Interviewer: The target is endoribonuclease YbeY from Gammaproteobacteria: MKPDALIPELELDIQYISENQQIPDTGQFQQWAQATLQVVSHNAVEPYQQTLQEKWQHLHQQLDDFTVFLSLRIVDETEGTELNETWRNKSGPTNVLSFPFDPAPGMEDMPLLGDIVICAPVVEAEAKQQRKLITAHWAHLLVHGVLHLLGFDHIDAEEAQVMETLEIQVLQDLGYDNPY

The starting minibinder is: SNPFPPTEAQREEAKKIVANPDEEKTEEHSYETLIRLWFAAMEMGPEDPKVREVIRMLTRLISRKRLNQ

A model of the two together, with the target as the first chain:
């Protein structure tokens, strides 16, 4: 039996800016984000798992209660468009944007993962277009955003497969179907 | 090195916040000031439960404000 991985508690700060009616509650987002941390910390392939465990060990030594922080901002199309154009040079809104915390020298001990922005009308439209349950689509996009904050990406096919495999594992643990 | 060293006034403010926490009032500070207060609170010692709760509050406020900069 292998030792348990070191996993921080996650504090999720949610700003419900959107007026959309079909947005998950705080408990659902908390459950999804925490599950992502747990699956990744136990199941990421090397070298990702060692890198993440070293980060958790470092933060655990610096902080007495070992909590990491993530902000989630749920927006409508106007703000989603502004952020996508400003930070990605792309037109229109997108479903999820992730902004990993990239600390300046001296700030490495701050237990911030970063920020996720989800554009609620885009999520709703995509769920209808793809004939997915709206809650399942929300869960997938939140898991996707958290993986980006943890350093996963999909720039090439190998990275995409690693990231998608983890997304499927997290969603299955949560009771959701494979979204691919 | 610390890119946001607290001033003496900010160290005194951190002590006042620890003595009587008020998240709504504390959130009125700018992003940069919140970071400086976070460092001031860390200097006070995170092993003290009252200081630790203020560090958690400041961390949450800093996280919330990153996108609003």

All structures and binding effects here are computational predictions, not measurements.

Binder R56, on helix 4, forms salt bridges with target E11 and D65, hydrogen-bonds to T67 and touches F69. Is R56K likely to gain or lose affinity?

Designer: Likely neither; predicted affinity holds, and the parent sequence stays. Lysine keeps D65 and F69, and binder S63 gains a hydrogen bond to target D115, perhaps offsetting the lost contacts.

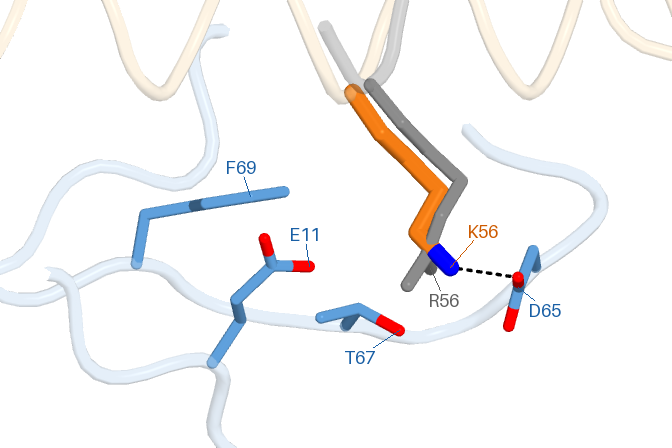
R56K, with the old side chain gray, the new one orange, and target E11, D65, T67 and F69 blue. Only one of the repeated predictions is pictured each time, with dashes for its possible hydrogen bonds; a bond that most other predictions lack is treated as absent in the text.

Interviewer: Binder T59, on helix 4, rests against target F69, P111 and L112. Is T59I worse at binding?

Designer: No, it is predicted to be better, and joins the parent sequence. Isoleucine touches F69 and P111, probably suiting this hydrophobic patch better than polar threonine. Binder S63 gains contacts with target S71, L112 and D115.

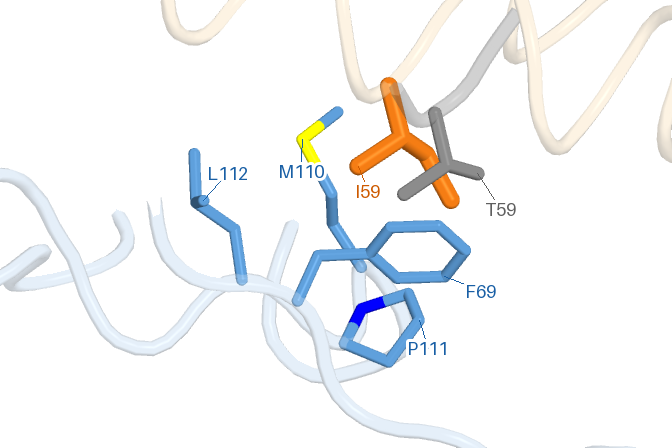
T59I beside target F69, M110, P111 and L112.

Interviewer: Binder W38, on helix 3, touches target D109 and M110. On helix 4, R60 meets target E11 and D13, and L67 meets F99. What is the effect of W38I/R60N/L67N?

Designer: Very unfavourable: predicted binding suffers greatly. No reliable binding arrangement emerges, so contacts cannot show which edit is responsible.

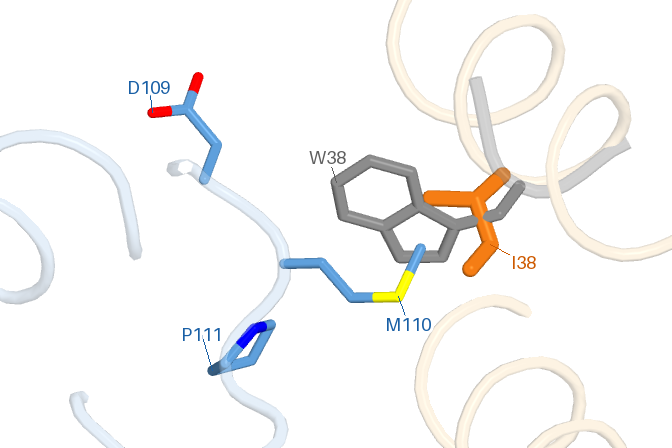
W38I laid onto the earlier pose, near target D109, M110 and P111.

Interviewer: Binder I35 and F39, on helix 3, touch target M107, while R56 meets target E11, D65 and F69. How does I35V/F39I/R56K bind?

Designer: More tightly, by prediction, so all three edits carry forward. Valine keeps M107, isoleucine grazes target G106, and lysine keeps D65 and F69. Binder M42 gains target L63, while binder F4 loses M107. These contacts don't clearly explain the gain.

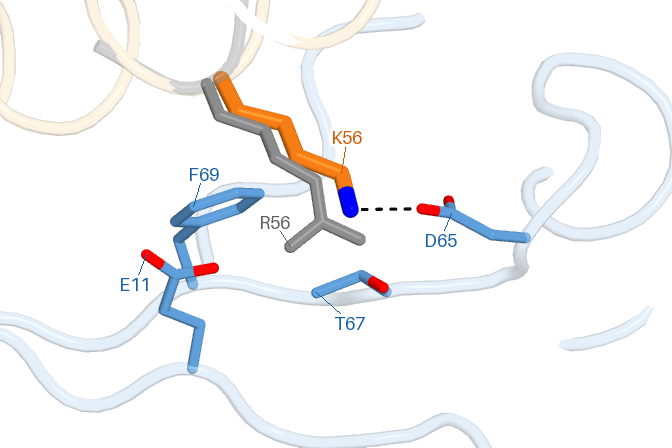
R56K beside target E11, D65, T67 and F69.

Interviewer: Binder R60 now lies against target D13 and F69. Should R60E gain or lose affinity?

Designer: It is predicted to lose a great deal. Glutamate sits near the target's acidic E11 and D13, so charge repulsion is the likely cause. Binder K56 also switches its salt bridge from target D65 to E11.

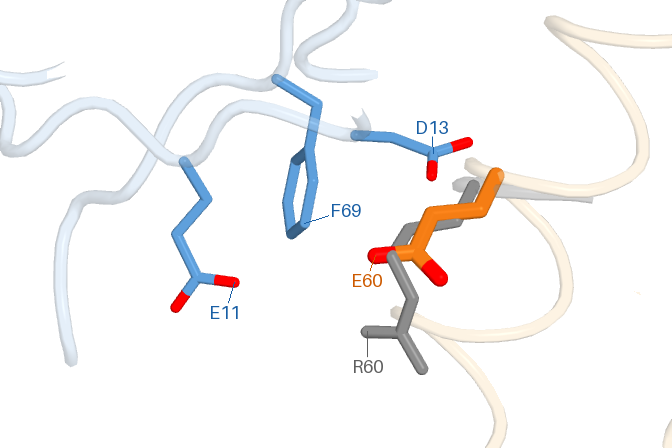
R60E beside target E11, D13 and F69.

Interviewer: Binder S63, on helix 4, touches target L112 and hydrogen-bonds to D115. Is S63G worse?

Designer: No, modelled binding is better, and the edit is kept. Glycine only brushes target S71, L112 and D115, while binder R64 gains packing against target D13. Removing the side chain may let the helix settle closer.

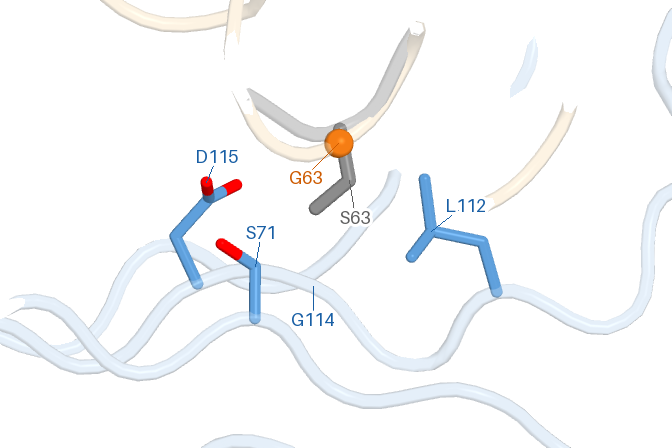
S63G beside target S71, L112, G114 and D115.

Interviewer: Binder F4, in the opening loop, touches target M107 in this parent sequence. How would you characterise F4Y?

Designer: Neutral: computed binding is essentially unaltered, and the edit is not kept. Tyrosine makes no lasting contact, suggesting that this loop position contributes little.

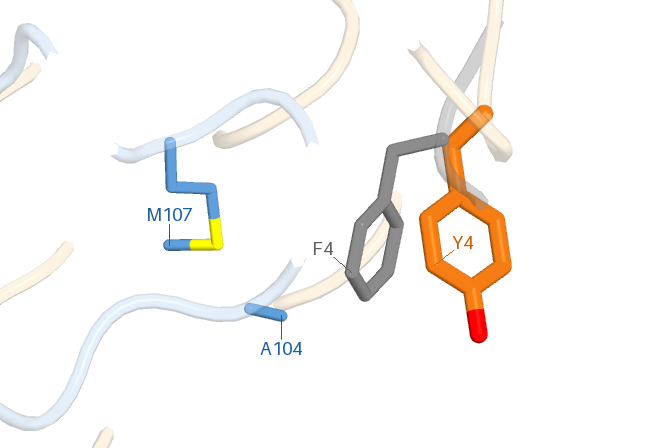
F4Y near target A104 and M107.

Interviewer: Binder A14, on helix 1, and R36, on helix 3, lack steady target contacts; W38 touches target D109 and M110. How does A14I/R36K/W38Y compare?

Designer: It is expected to bind much like the parent sequence, which stays. I14 and K36 remain unengaged, and tyrosine keeps M110. A smaller aromatic ring may suffice there.

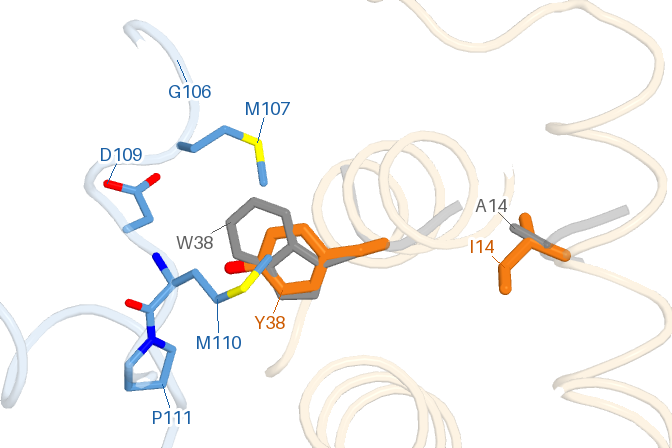
W38Y and A14I, with target M107, D109, M110 and P111.

Interviewer: Binder M42, on helix 3, grazes target Q62, and I59 touches target F69, M110, P111 and L112. Binder R66, on helix 4, bonds to the target's F99 backbone, touches F101 and pairs with D115. Does M42K/I59L/R66Q gain or lose affinity?

Designer: A large loss is predicted. Lysine has no stable contact, leucine loses M110, and glutamine keeps F101 and hydrogen-bonds to D115. Losing arginine's salt bridge and backbone bond could matter, but no edit is isolated.

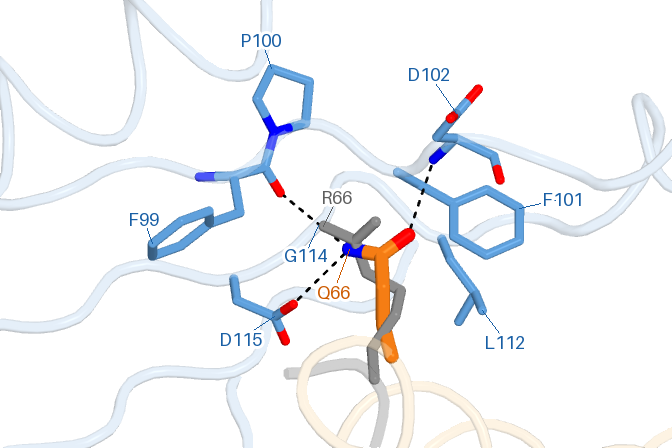
R66Q beside target F99, P100, F101 and D115.

Interviewer: Back to binder F4, against target M107. Is the F4I mutant worse?

Designer: No, it is predicted to be about equivalent, and F4 stays. Like tyrosine, isoleucine lets go of M107, so that contact again seems dispensable.

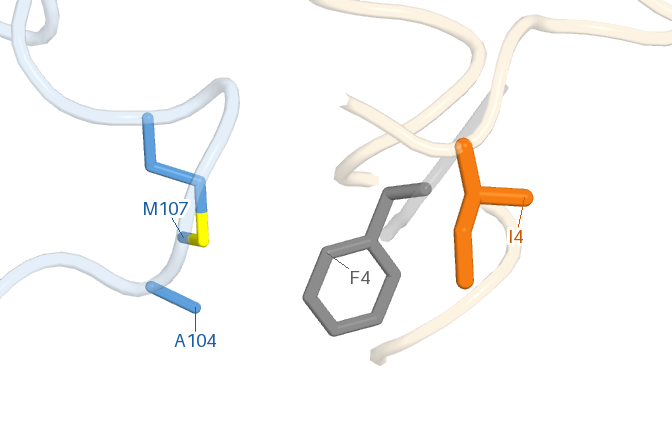
F4I near target A104 and M107.

Interviewer: Binder N2, in the opening loop, touches target G106; I59 sits in the hydrophobic patch, and R66 holds target F99, F101 and D115. What does N2Q/I59L/R66Y do?

Designer: It is strongly unfavourable for predicted binding. The pose shifts, glutamine skims target D109, and leucine again loses M110. Tyrosine lies along target F101, D102 and P103, giving up F99 and D115. Both this mutant and the one with R66Q contain I59L, so blame cannot rest on position 66 alone.

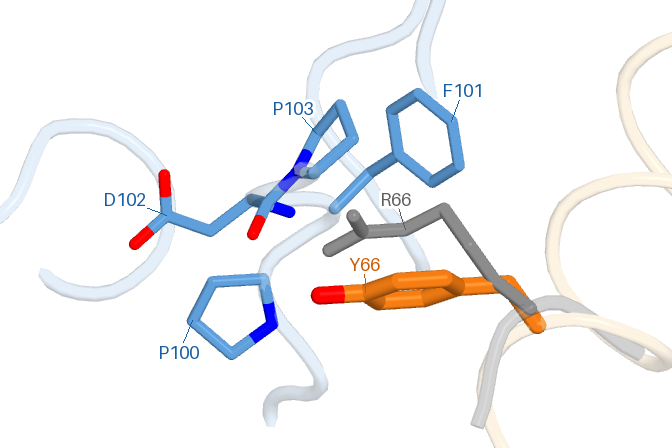
R66Y, with the old binder laid onto the new pose, near target P100, F101, D102 and P103.

Interviewer: Binder I59 nestles among target F69, M110, P111 and L112. How does I59F bind?

Designer: Far more weakly, by prediction. The ring keeps F69 and L112 but trades M110 and P111 for target L70, S71 and G114. The pose shifts, and binder R52 loses its salt bridge to target D64. Phenylalanine is probably too bulky for the original fit.

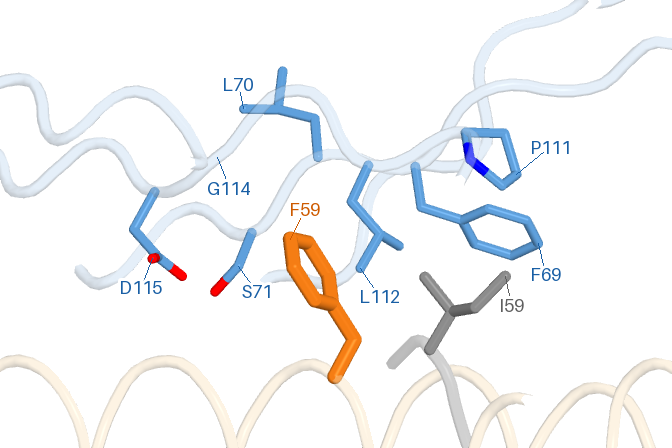
I59F beside target F69, L70, S71, P111, L112 and G114.

Interviewer: Binder loop residues P3 and F4 touch target P105 and M107 respectively. R52, on helix 4, touches target L63 and pairs with D64. Is P3Q/F4P/R52F likely to gain or lose affinity?

Designer: It is predicted to lose affinity. Glutamine reaches M107, the new proline has no steady partner, and phenylalanine touches target L63 and D65. Binder R60 also loses target D13. The missing salt bridge may contribute, though so may the altered loop.

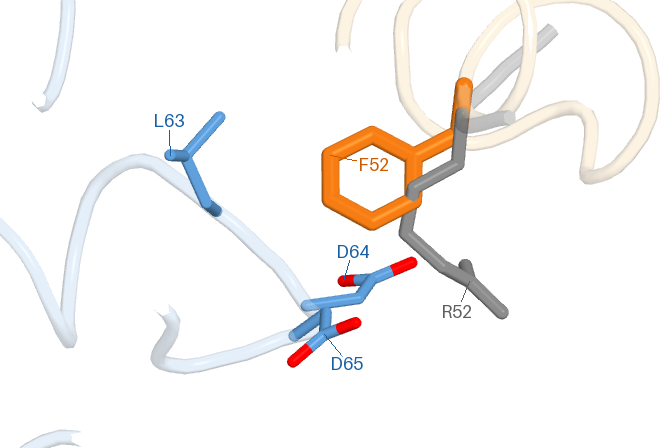
R52F beside target L63, D64 and D65.

Interviewer: Binder F4 touches target M107, W38 touches D109 and M110, and binder R60 pairs with target E11 alongside D13 and F69. Is F4Y/W38V/R60L worse?

Designer: Yes, predicted binding is far worse, with no dependable placement on the target. F4Y alone is neutral, which points toward losing the ring at 38, the charge at 60, or both.

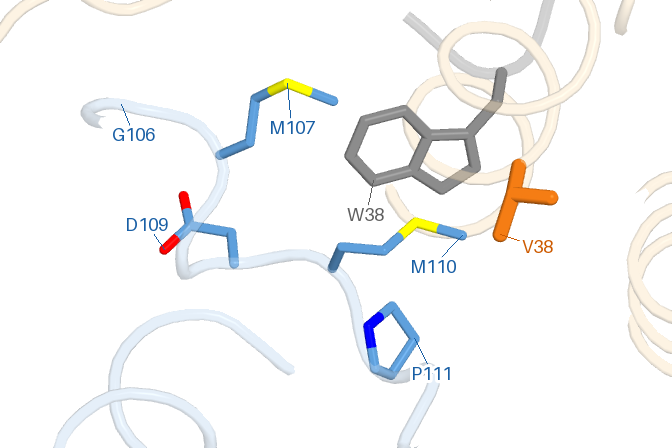
W38V near target M107, D109, M110 and P111.

Interviewer: Binder N2 and P3 touch target G106 and P105 respectively, and R60 meets target E11, D13 and F69. How would you characterise N2S/P3I/R60A?

Designer: Very unfavourable: computed binding falls sharply, and the binder's position is uncertain. The loop edits may contribute, but every mutant replacing R60 fares badly, suggesting that the acidic patch needs its positive charge.

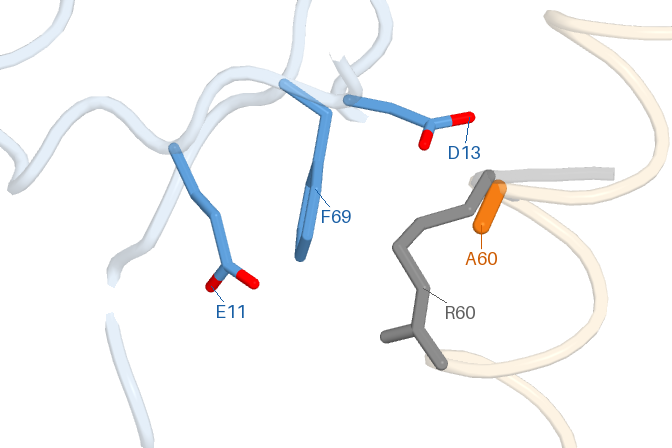
R60A near target E11, D13 and F69.

Interviewer: Binder Q10, on helix 1, and N68, on helix 4, have no lasting target contacts; I55, also on helix 4, grazes target L63. How does Q10D/I55W/N68L bind?

Designer: It is predicted to bind more tightly, and all three edits are kept. Tryptophan rests against target L63 and P111, leucine reaches target R73, and aspartate remains unengaged. Added packing plausibly helps, though the contributions cannot be separated.

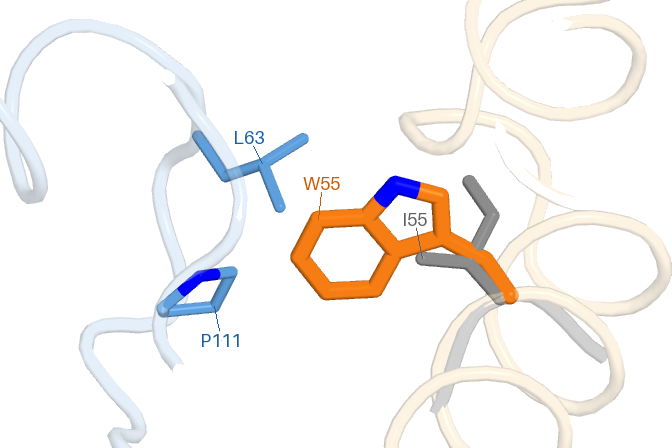
I55W beside target L63 and P111.

Interviewer: Which design is best overall?

Designer: That last mutant, which carries Q10D/I35V/F39I/I55W/R56K/T59I/S63G/N68L. It is predicted to bind far better than the start, with a confidently modelled interface.

Its sequence is: SNPFPPTEADREEAKKIVANPDEEKTEEHSYETLVRLWIAAMEMGPEDPKVREVWKMLIRLIGRKRLLQ

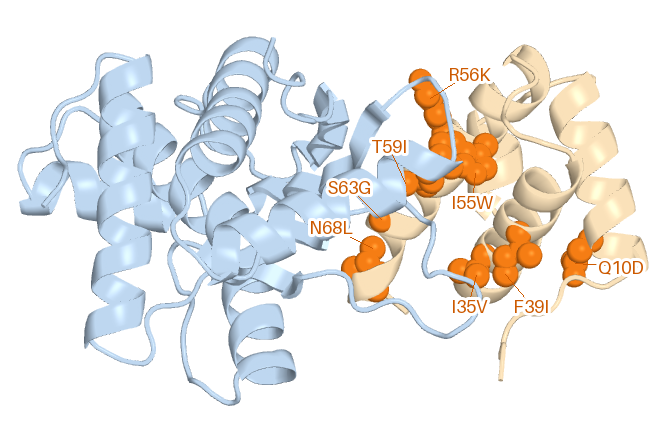
The final complex, with the target pale blue, the binder pale orange, and side chains differing from the start as orange spheres.

Interviewer: What does this target want from a binder?

Designer: The predictions favour an interface carried by binder helix 4, with a hydrophobic centre and positively charged flanks. Isoleucine at 59 suits the target patch of F69, M110, P111 and L112, and glycine beats serine at 63. Tryptophan at 55 and leucine at 68 extend the packing, although their support comes from a combined mutant.

Around that centre, binder R60 and R64 pair with target E11 and D13, binder R52 and K56 with target D65, and binder R66 with target D115. Either lysine or arginine serves at 56. On helix 3, the predictions are consistent with an aromatic ring at 38 against target M110 and an aliphatic side chain at 35 against target M107. Binder position 4 tolerates tyrosine or isoleucine.

The clearest things to avoid are negative charge at 60 and a bulky ring at 59. Combined mutants also argue, less directly, against uncharged residues at 52, 60 or 66, leucine at 59, and small branched side chains at 38.